# A nanobody against a DUF7674 domain

A histidine, whose ring can both make hydrogen bonds and lie against nonpolar side chains, sits in a mostly helical patch of the target, a DUF7674 domain-containing protein from Gammaproteobacteria. The binder is a nanobody. All structures and binding outcomes here come from computed models, and none has been measured.

Target sequence: MKTDDVVYNLLNEISVQFPDVKALMSIYDEDETTFKMEAFAKATTHAFALGYMEQAQRYLSFMAEKLINAEAKVIEYIDVYYVETLFWCASSHTIAVGWPLVPGNLQKLYINFHGKAPQN

Starting nanobody: QVQLVETGGGLVQAGGSLRLSCAASGRTPIIKNAAWFRQAPGTEREFVALIFGSGRTVYADSVKGRFVISRDNDKNMAYLQMNSLKSEDTAIYYCGATTVSDFAVFLLELILQYWGQGTQVTVSS

In silico complex, binder last:
């Protein structure tokens, strides 16, 4: 499978699993794959901000599972476009309630990229 | 390009009313849903009201019963009728719109593709 094909497959799997995220991703063009992944991270952060803890955990659990034994391009997209974007511009409250609920493998990617856990 | 323009803001005494209008200028895509948000100094932007193309409406608890969102599909305009205004309603009011038909309401702020520049509403006592 070509590198682009694995990314489109990942986005399709997200869209099948999460119709609400599919609707959000639809505001971007088909080839704007990085923006779609970042939008998913923003949706995850926004769910924490609004108190939708179970929804945010479903998003995170799905992405944590996709990371397991993933191809390099999939790991890159989860790390750089999803994990890096988590908690961007989030309030201290959102970080405090959300970060402890992030699966360990995603937390490790976050800390490796940012050098530390998220802070306001 | 689509630009949203809010009008109808201003200074009003507590207990008074204002009607905000939101109109698209330029070439207009098919707008499915429209919403109002507001932001007071030192606070996060907060949801006020949403109207779907079907006419279904959703309101923030703080404005329910006092504010009425409506739309005129022929004129591609949305309105916010604000009654029984309180000092707590003082804020910049922003309209937003999207071409997306169906979405979870908690994602509304992320779904809105087009935003206006805002109009100031000031409620004096």
């Amino acid at each position: 499978m070509k590198t682009d094909d694995v990314v489109y497959n990942l986005l399709n799997e997200i869209s099948v699993q999460f119709p609400d995220v599919k609707a959000l991703m639809s505001i971007y063009d088909e080839d704007e794959t990085t923006f779609k992944m970042e939008a998913f991270a923003k949706a995850t952060t926004h769910a924490f901000a609004l108190g939708y803890m179970e929804q945010a955990q479903r998003y995170l659990s799905f992405m944590a599972e996709k990371l397991i034994n993933a191809e390099a391009k999939v790991i890159e997209y989860i790390d750089v476009y999803y994990v890096e974007t988590l908690f961007w511009c989030a309030s201290s409250h959102t970080i405090a309630v959300g970060w402890p609920l992030v699966p360990g493998n995603l937390q490790k990617l976050y800390i490796n990229f940012h050098g530390k856990a998220p802070q306001n | 390009q689509v630009q949203l323009v809010e009008t109808g803001g201003g200074l009003v005494q507590a207990g008074g009313s204002l009607r905000l209008s939101c109109a698209a200028s330029g070439r207009t895509p098919i707008i499915k849903n429209a919403a109002w948000f507001r932001q007071a100094p030192g606070t996060e932007r907060e949801f006020v009201a949403l109207i779907f193309g079907s006419g279904r409406t959703v309101y923030a608890d703080s404005v329910k019963g006092r504010f009425v969102i409506s739309r005129d599909n022929d004129k591609n305009m949305a309105y916010l009728q604000m009654n029984s205004l309180k000092s707590e309603d003082t804020a910049i009011y922003y309209c937003g719109a999207t071409t997306v038909s169906d979405f979870a309401v908690f994602l509304l702020e992320l779904i809105l593709q087009y935003w206006g520049q805002g109009t100031q509403v000031t409620v004096s006592s």

Numbering is sequential along each chain rather than by an antibody scheme, and every residue cited from 100 upward is the binder's. In the starting model, the nanobody meets the target through its CDR3 loop. The backbone of Phe106 hydrogen-bonds to the histidine, target His46, while its ring lies against target Ala47 and Tyr52. Leu107, Leu110, Ile111 and Gln113 supply the other contacts. Each round mutates the baseline, meaning the best design so far.

## CDR1 and the contact face of CDR3

Is mutating binder Asn33 to Ser likely to harm binding? No, it is predicted to help. This CDR1 position makes no steady contact with the target before or after, so the contacts do not explain the gain. The smaller side chain may suit the nanobody's own structure better. Ser33 joins the baseline.

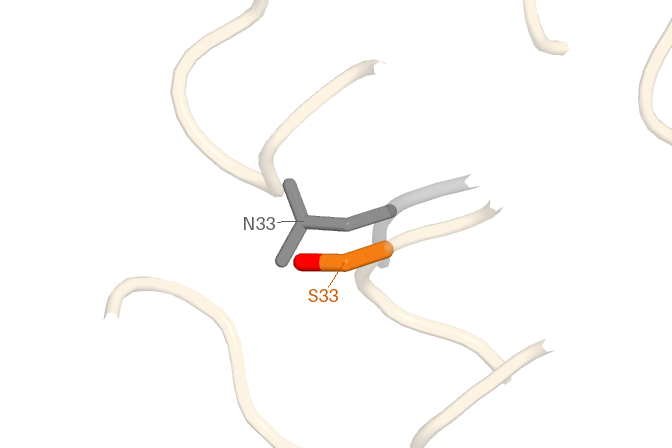
Binder Asn33 to Ser, with the old side chain gray and the new one orange; target residues, blue in close-ups, are too distant to appear. Each close-up shows one of several predicted models, with close polar atoms joined by dashes; the discussion ignores those that don't recur across predictions.

How does a variant with Leu107 to Arg and Gln113 to Ile fare against the baseline? It is predicted to fare far worse. Leu107 rests against target Asp20 and Ala43, and Gln113 against target Ile27, but the variant cannot be placed reliably. Arginine might seem a natural partner for an aspartate, yet its long, charged side chain may fit poorly here. Either mutation could be responsible.

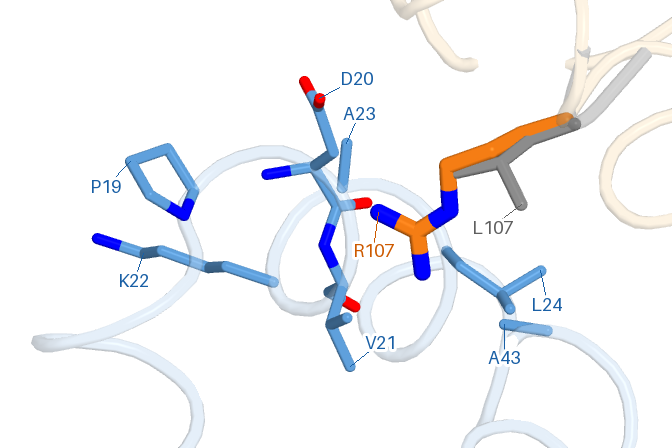
Leu107 to Arg, overlaid on the earlier design's pose, near target Asp20, Leu24 and Ala43.

Is the nanobody expected to bind better with Ala104 to Val and Leu110 to Glu? No, far worse. Val104 makes fuller contact with target Asp20 than alanine does. Leu110 nestles among target Leu24, Lys42, Ala43 and His46, whereas glutamate keeps only Lys42 and His46, and the Phe106 backbone hydrogen bond disappears. A plausible cause is the cost of putting a charge in a largely nonpolar hollow, even beside a lysine.

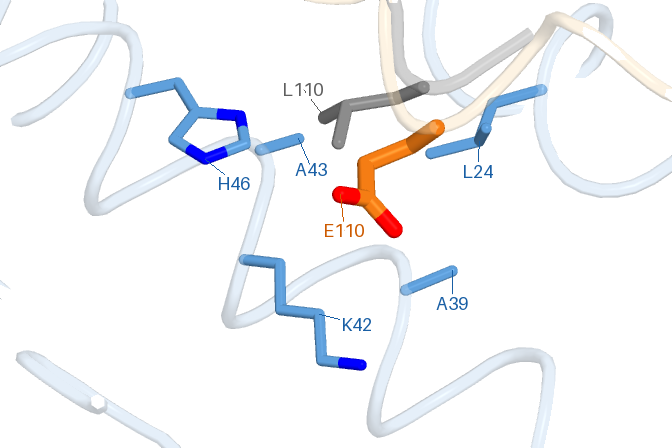
Leu110 to Glu among target Leu24, Lys42, Ala43 and His46.

Is Phe106 to Leu likely to be harmful? Yes, predicted binding is worse. Leucine still touches target Tyr52 but gives up target Ala47 and the backbone hydrogen bond to His46. Both side chains are hydrophobic, which suggests that the size or flat shape of the ring matters too.

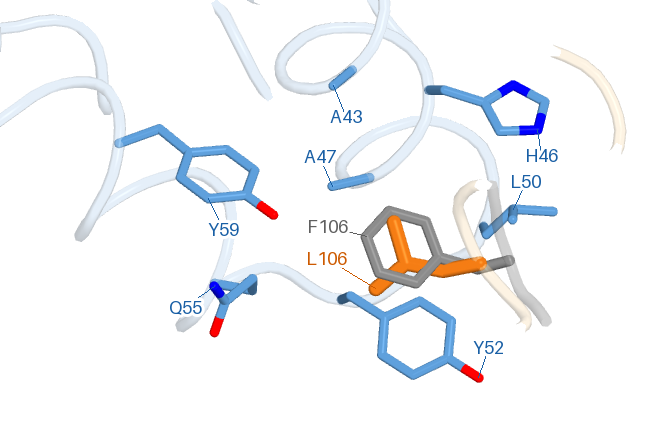
Phe106 to Leu beside target His46, Ala47 and Tyr52.

How does the pairing of Phe106 to Met with Leu110 to Asn compare? Its predicted binding is far worse. Methionine keeps target Tyr52 but trades Ala47 and the backbone bond to His46 for Gln55 and Tyr59. Asn110 touches target Ala43 and hydrogen-bonds to His46, while losing Leu24 and Lys42. The new polar bond apparently cannot make up for the original fit.

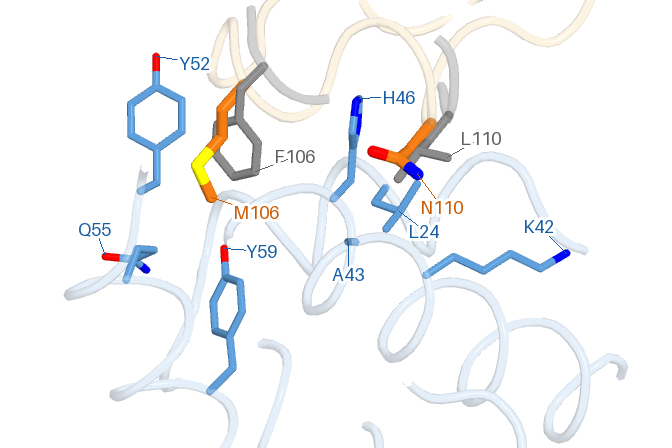
Phe106 to Met and Leu110 to Asn, with target Ala43, His46, Tyr52, Gln55 and Tyr59.

## The rim and center of the interface

Does predicted binding improve with Asp102 to Asn and Leu107 to Lys? No, it becomes far worse. In the baseline, Asp102 only grazes target Ala23 and Leu107 meets target Asp20 and Ala43; the variant has no dependable placement. A positive charge at 107 again accompanies a large loss, though removing the negative charge at 102 could matter as much.

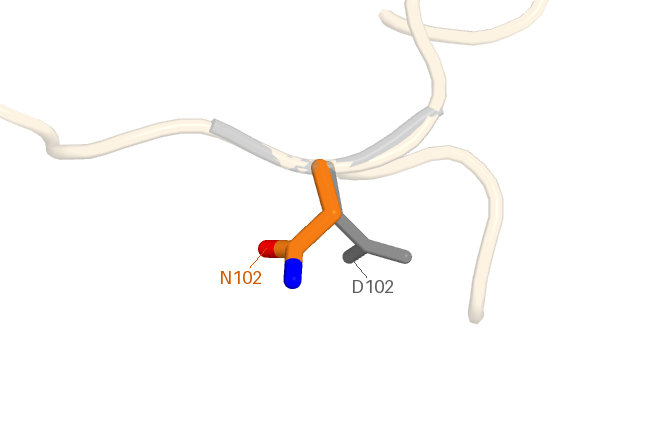
Asp102 to Asn, overlaid on the earlier design's pose, with no target residue near enough to draw.

Is Asp102 to Val, alone, likely to hurt? Yes, the predicted loss is large. The faint contact with target Ala23 goes, Ile111 also leaves Ala23, and Val100 settles against target Ile27. These shifts seem too small to explain the result. Aspartate may help shape CDR3, or an exposed position may simply favor a charged residue.

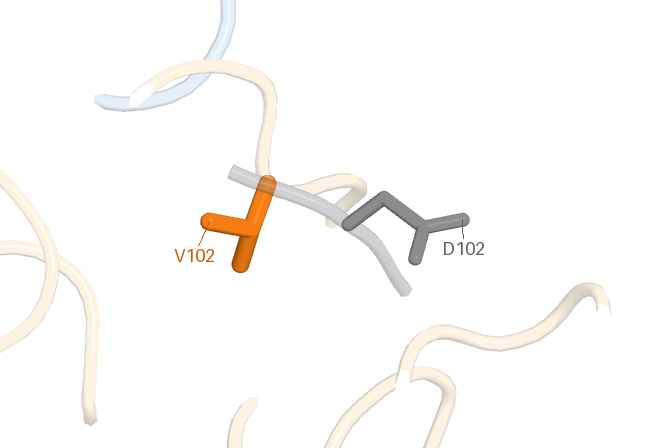
Asp102 to Val, with no target residue within drawing range.

How does the nanobody fare with Leu110 to Ala and Gln113 to Asn? Far worse, by prediction. Asn113 preserves the contact with target Ile27, but Ala110 reaches only target Leu24. The Phe106 backbone bond is lost, as is the contact of Ile111 with target Ala23. Alanine adds no polarity, so this round hints that position 110 needs bulk as well, although Asn113 may share the blame.

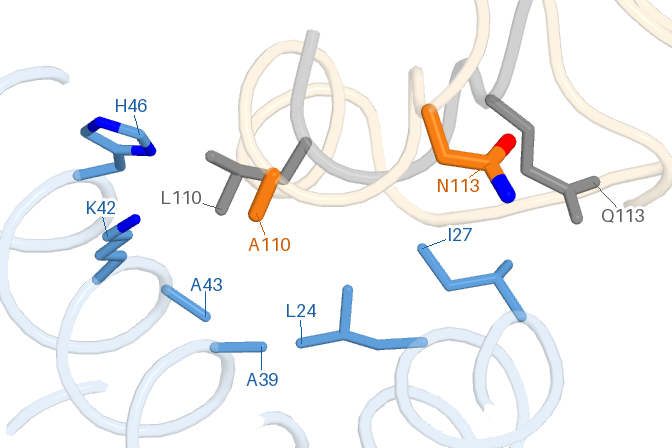
Leu110 to Ala and Gln113 to Asn, with target Leu24, Ile27, Lys42, Ala43 and His46.

Is binding expected to be better with Ser101 to Asp and Phe106 to Trp? Yes, it is predicted to improve. Position 101 has no lasting target contact in either form. Tryptophan keeps the backbone bond and the contacts with target Ala47 and Tyr52, and its larger ring system also lies against target His46 and Leu50. That wider coverage is the likeliest explanation, but this round cannot separate it from an indirect effect of Asp101. Both mutations join Ser33 in the baseline.

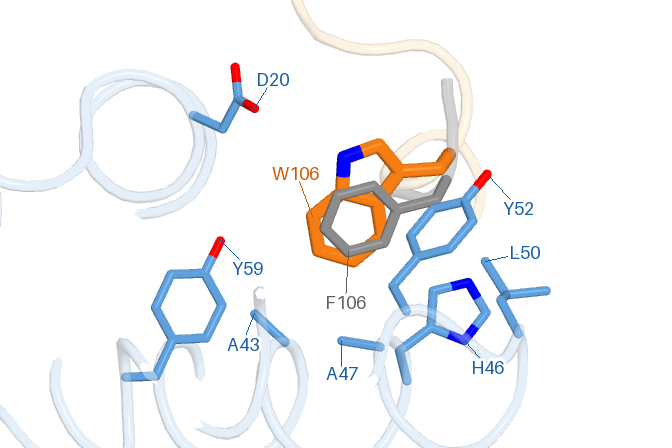
Phe106 to Trp among target His46, Ala47, Leu50 and Tyr52.

Are Val100 to Phe and Ile111 to Leu likely to be harmful together? Yes, predicted binding is far worse. Val100 skims target Ala23, Ser26 and Ile27, and Ile111 sits against target Ala23 and Leu24. The variant yields no trustworthy arrangement, so its contacts are unknown. A bulky ring or a differently branched side chain could disturb the fit along this helix.

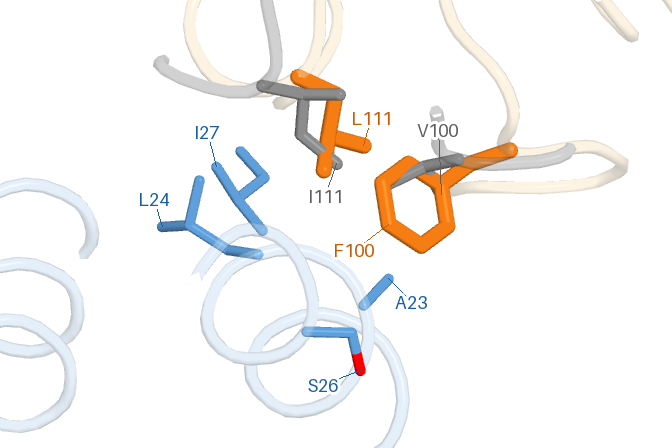
Ile111 to Leu and Val100 to Phe, beside target Ala23, Leu24, Ser26 and Ile27.

## CDR3 and its neighboring loops

How does a variant with binder Gly53 to Asp and Trp106 to Leu fare? It is predicted to do far worse. Position 53, in CDR2, has no steady target contact either way. Leu106 retains target Leu50 and Tyr52 but loses Ala47 and His46, including the backbone bond. Removing the ring probably contributes, and replacing a flexible glycine may also strain CDR2.

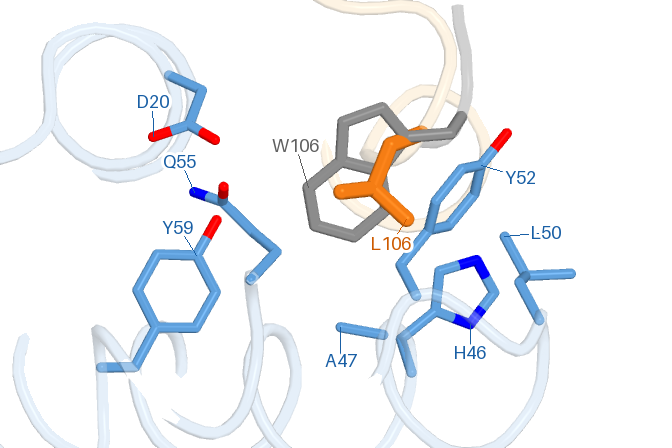
Trp106 to Leu near target His46, Ala47, Leu50 and Tyr52.

Does the modeled nanobody bind better with Phe103 to Val? No, worse. Phe103 brushes target Ala23, while valine makes no steady contact. Elsewhere, Val100 replaces Ile111 against Ala23, and Trp106 gains a hydrogen bond to target Asp20. The phenylalanine may help position the loop despite touching so little of the target.

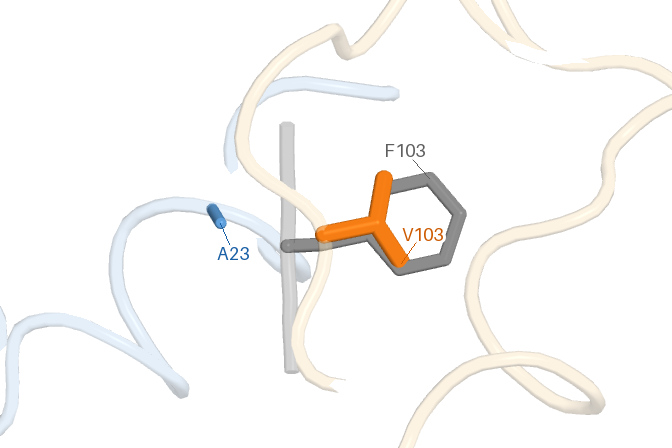
Phe103 to Val beside target Ala23.

Is Val100 to Trp likely to damage binding? Yes, by a large predicted margin. Tryptophan presses against target Ser26 and Ile27, which valine only skims, and Trp106 gains a hydrogen bond to target Asp20. However, Ile111 loses target Ala23 and Gln113 loses target Ile27. The big ring seems to win its contacts by displacing its neighbors.

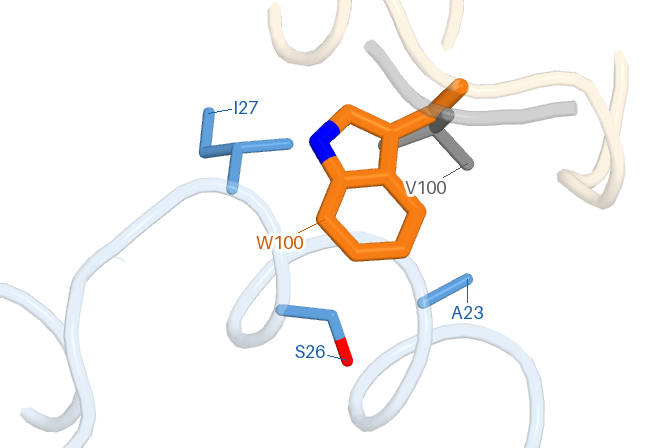
Val100 to Trp beside target Ala23, Ser26 and Ile27.

How do binder Ala34 to Ile and Trp106 to Leu fare together? They are predicted to do worse than the baseline. Position 34, in CDR1, forms no regular target contact before or after. Leu106 keeps the backbone bond and target Ala47, Leu50 and Tyr52, but no longer lies against His46. Val100 gains target Ala23, and Leu107 gains target Val21 and Leu24. These additions may not compensate for the missing ring, though Ile34 could carry its own cost.

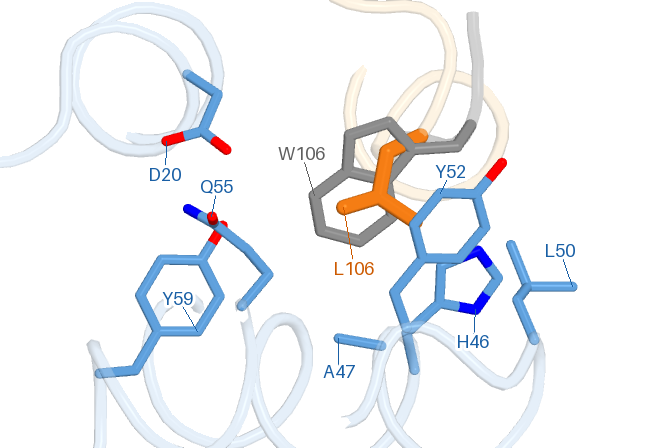
Trp106 to Leu, with target Asp20, His46, Ala47, Leu50 and Tyr52.

Is predicted binding better with Asp102 to Glu and Leu110 to Asp? No, far worse. Glu102 loses the light touch on target Ala23. Asp110 meets target Lys42 and hydrogen-bonds to His46 but abandons Leu24 and Ala43. Trp106 leaves target His46 and Leu50, losing its backbone bond, and instead touches Gln55 and hydrogen-bonds to Tyr59. As before, a polar residue at 110 accompanies a disturbance at 106, suggesting that the two positions depend on each other.

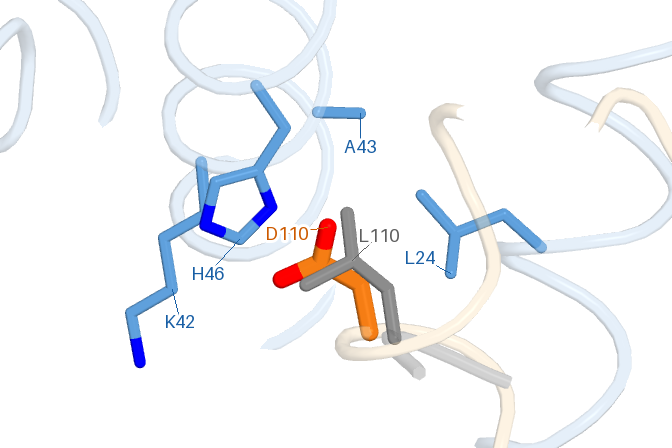
Leu110 to Asp among target Leu24, Lys42, Ala43 and His46.

Is combining Phe103 to Val with Trp106 to Leu likely to be harmful? Yes, the prediction is worse. Val103 loses the slight contact with target Ala23. Leu106 keeps its backbone bond and reaches target Gln55 but stops resting against His46. Leu107 picks up target Val21, and Glu109 target His46. Since Val103 is unfavorable alone, this round says little about the separate cost of Leu106.

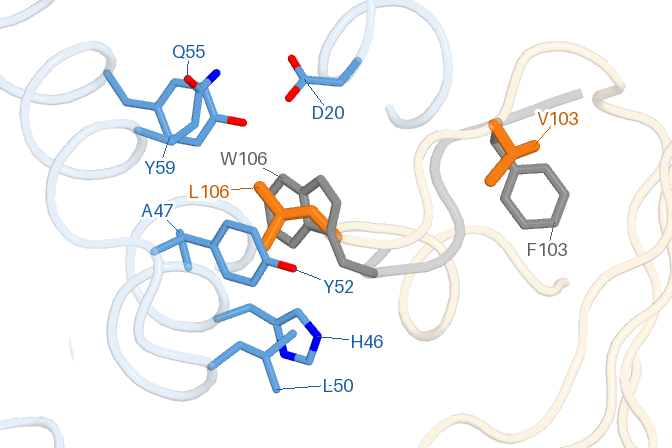
Trp106 to Leu and Phe103 to Val, with target His46, Ala47, Leu50, Tyr52 and Gln55.

How does binder Ile30 to Thr compare with the baseline? It is predicted to fare about equally. Neither residue at this CDR1 position steadily touches the target, which may be why added polarity is tolerated. The baseline keeps Ile30.

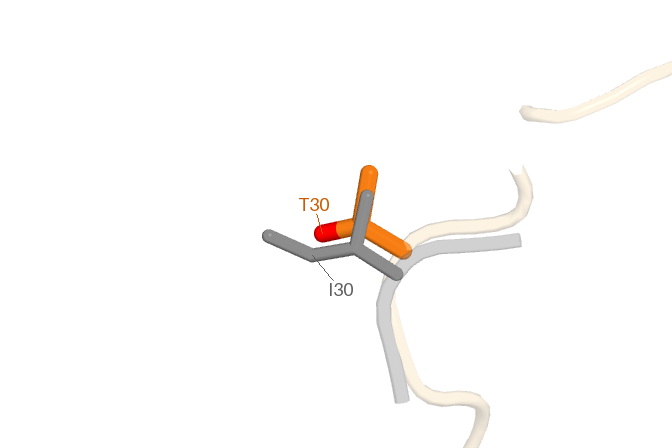
Binder Ile30 to Thr, with no target residue close enough to show.

Is the nanobody expected to bind better with Asp102 to Val and Phe103 to Val? No, far worse. Both positions lose their glancing contact with target Ala23. Val103 now meets target Asp20, and Val100 target Ser26 and Ile27, but Leu110 loses target Ala43 and Ile111 loses Ala23. Each mutation is also unfavorable alone, consistent with this stretch supporting the loop's contact face.

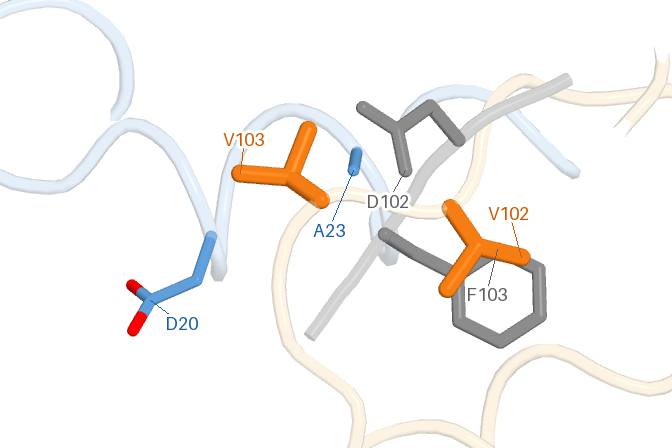
Phe103 to Val and Asp102 to Val, with target Asp20 and Ala23.

## The whole interface

The best design overall carries binder Asn33 to Ser, Ser101 to Asp and Phe106 to Trp. It is predicted to bind better than the starting nanobody, and its interface is modeled with confidence.

Final nanobody: QVQLVETGGGLVQAGGSLRLSCAASGRTPIIKSAAWFRQAPGTEREFVALIFGSGRTVYADSVKGRFVISRDNDKNMAYLQMNSLKSEDTAIYYCGATTVDDFAVWLLELILQYWGQGTQVTVSS

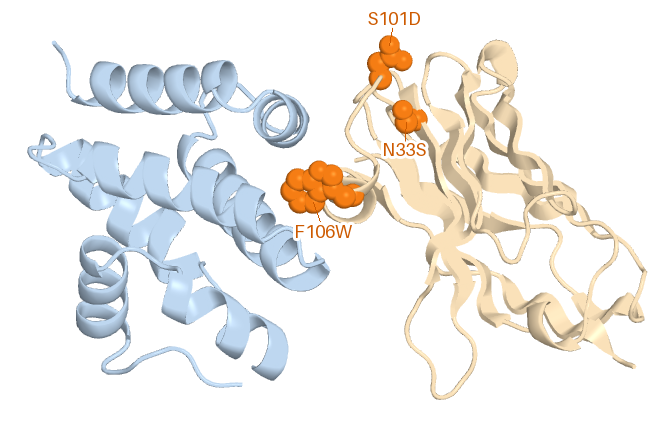
The final complex, with the target pale blue, the binder pale orange and the side chains that differ from the start as orange spheres.

The predictions favor a mostly hydrophobic CDR3 face gathered around target His46. Position 106 does best with a large aromatic side chain that covers target His46, Ala47, Leu50 and Tyr52 while its backbone bonds to the histidine. At 110 they favor leucine, spanning target Leu24, Lys42, Ala43 and His46. Leu107 against target Asp20 and Ala43, Ile111 against target Ala23 and Leu24, and Ala104 against target Asp20 extend the surface. Gln113 touches target Ile27 and hydrogen-bonds to its backbone.

At the rim, the predictions favor keeping Asp102, Phe103 and a compact Val100, however little they touch. They disfavor a bulky ring at 100 and leucine at 106. They also argue against a positive charge at 107 and a small, polar or acidic residue at 110, although those mutations appear only in pairs. An extra contact or hydrogen bond does not appear to pay when it costs the existing nonpolar fit.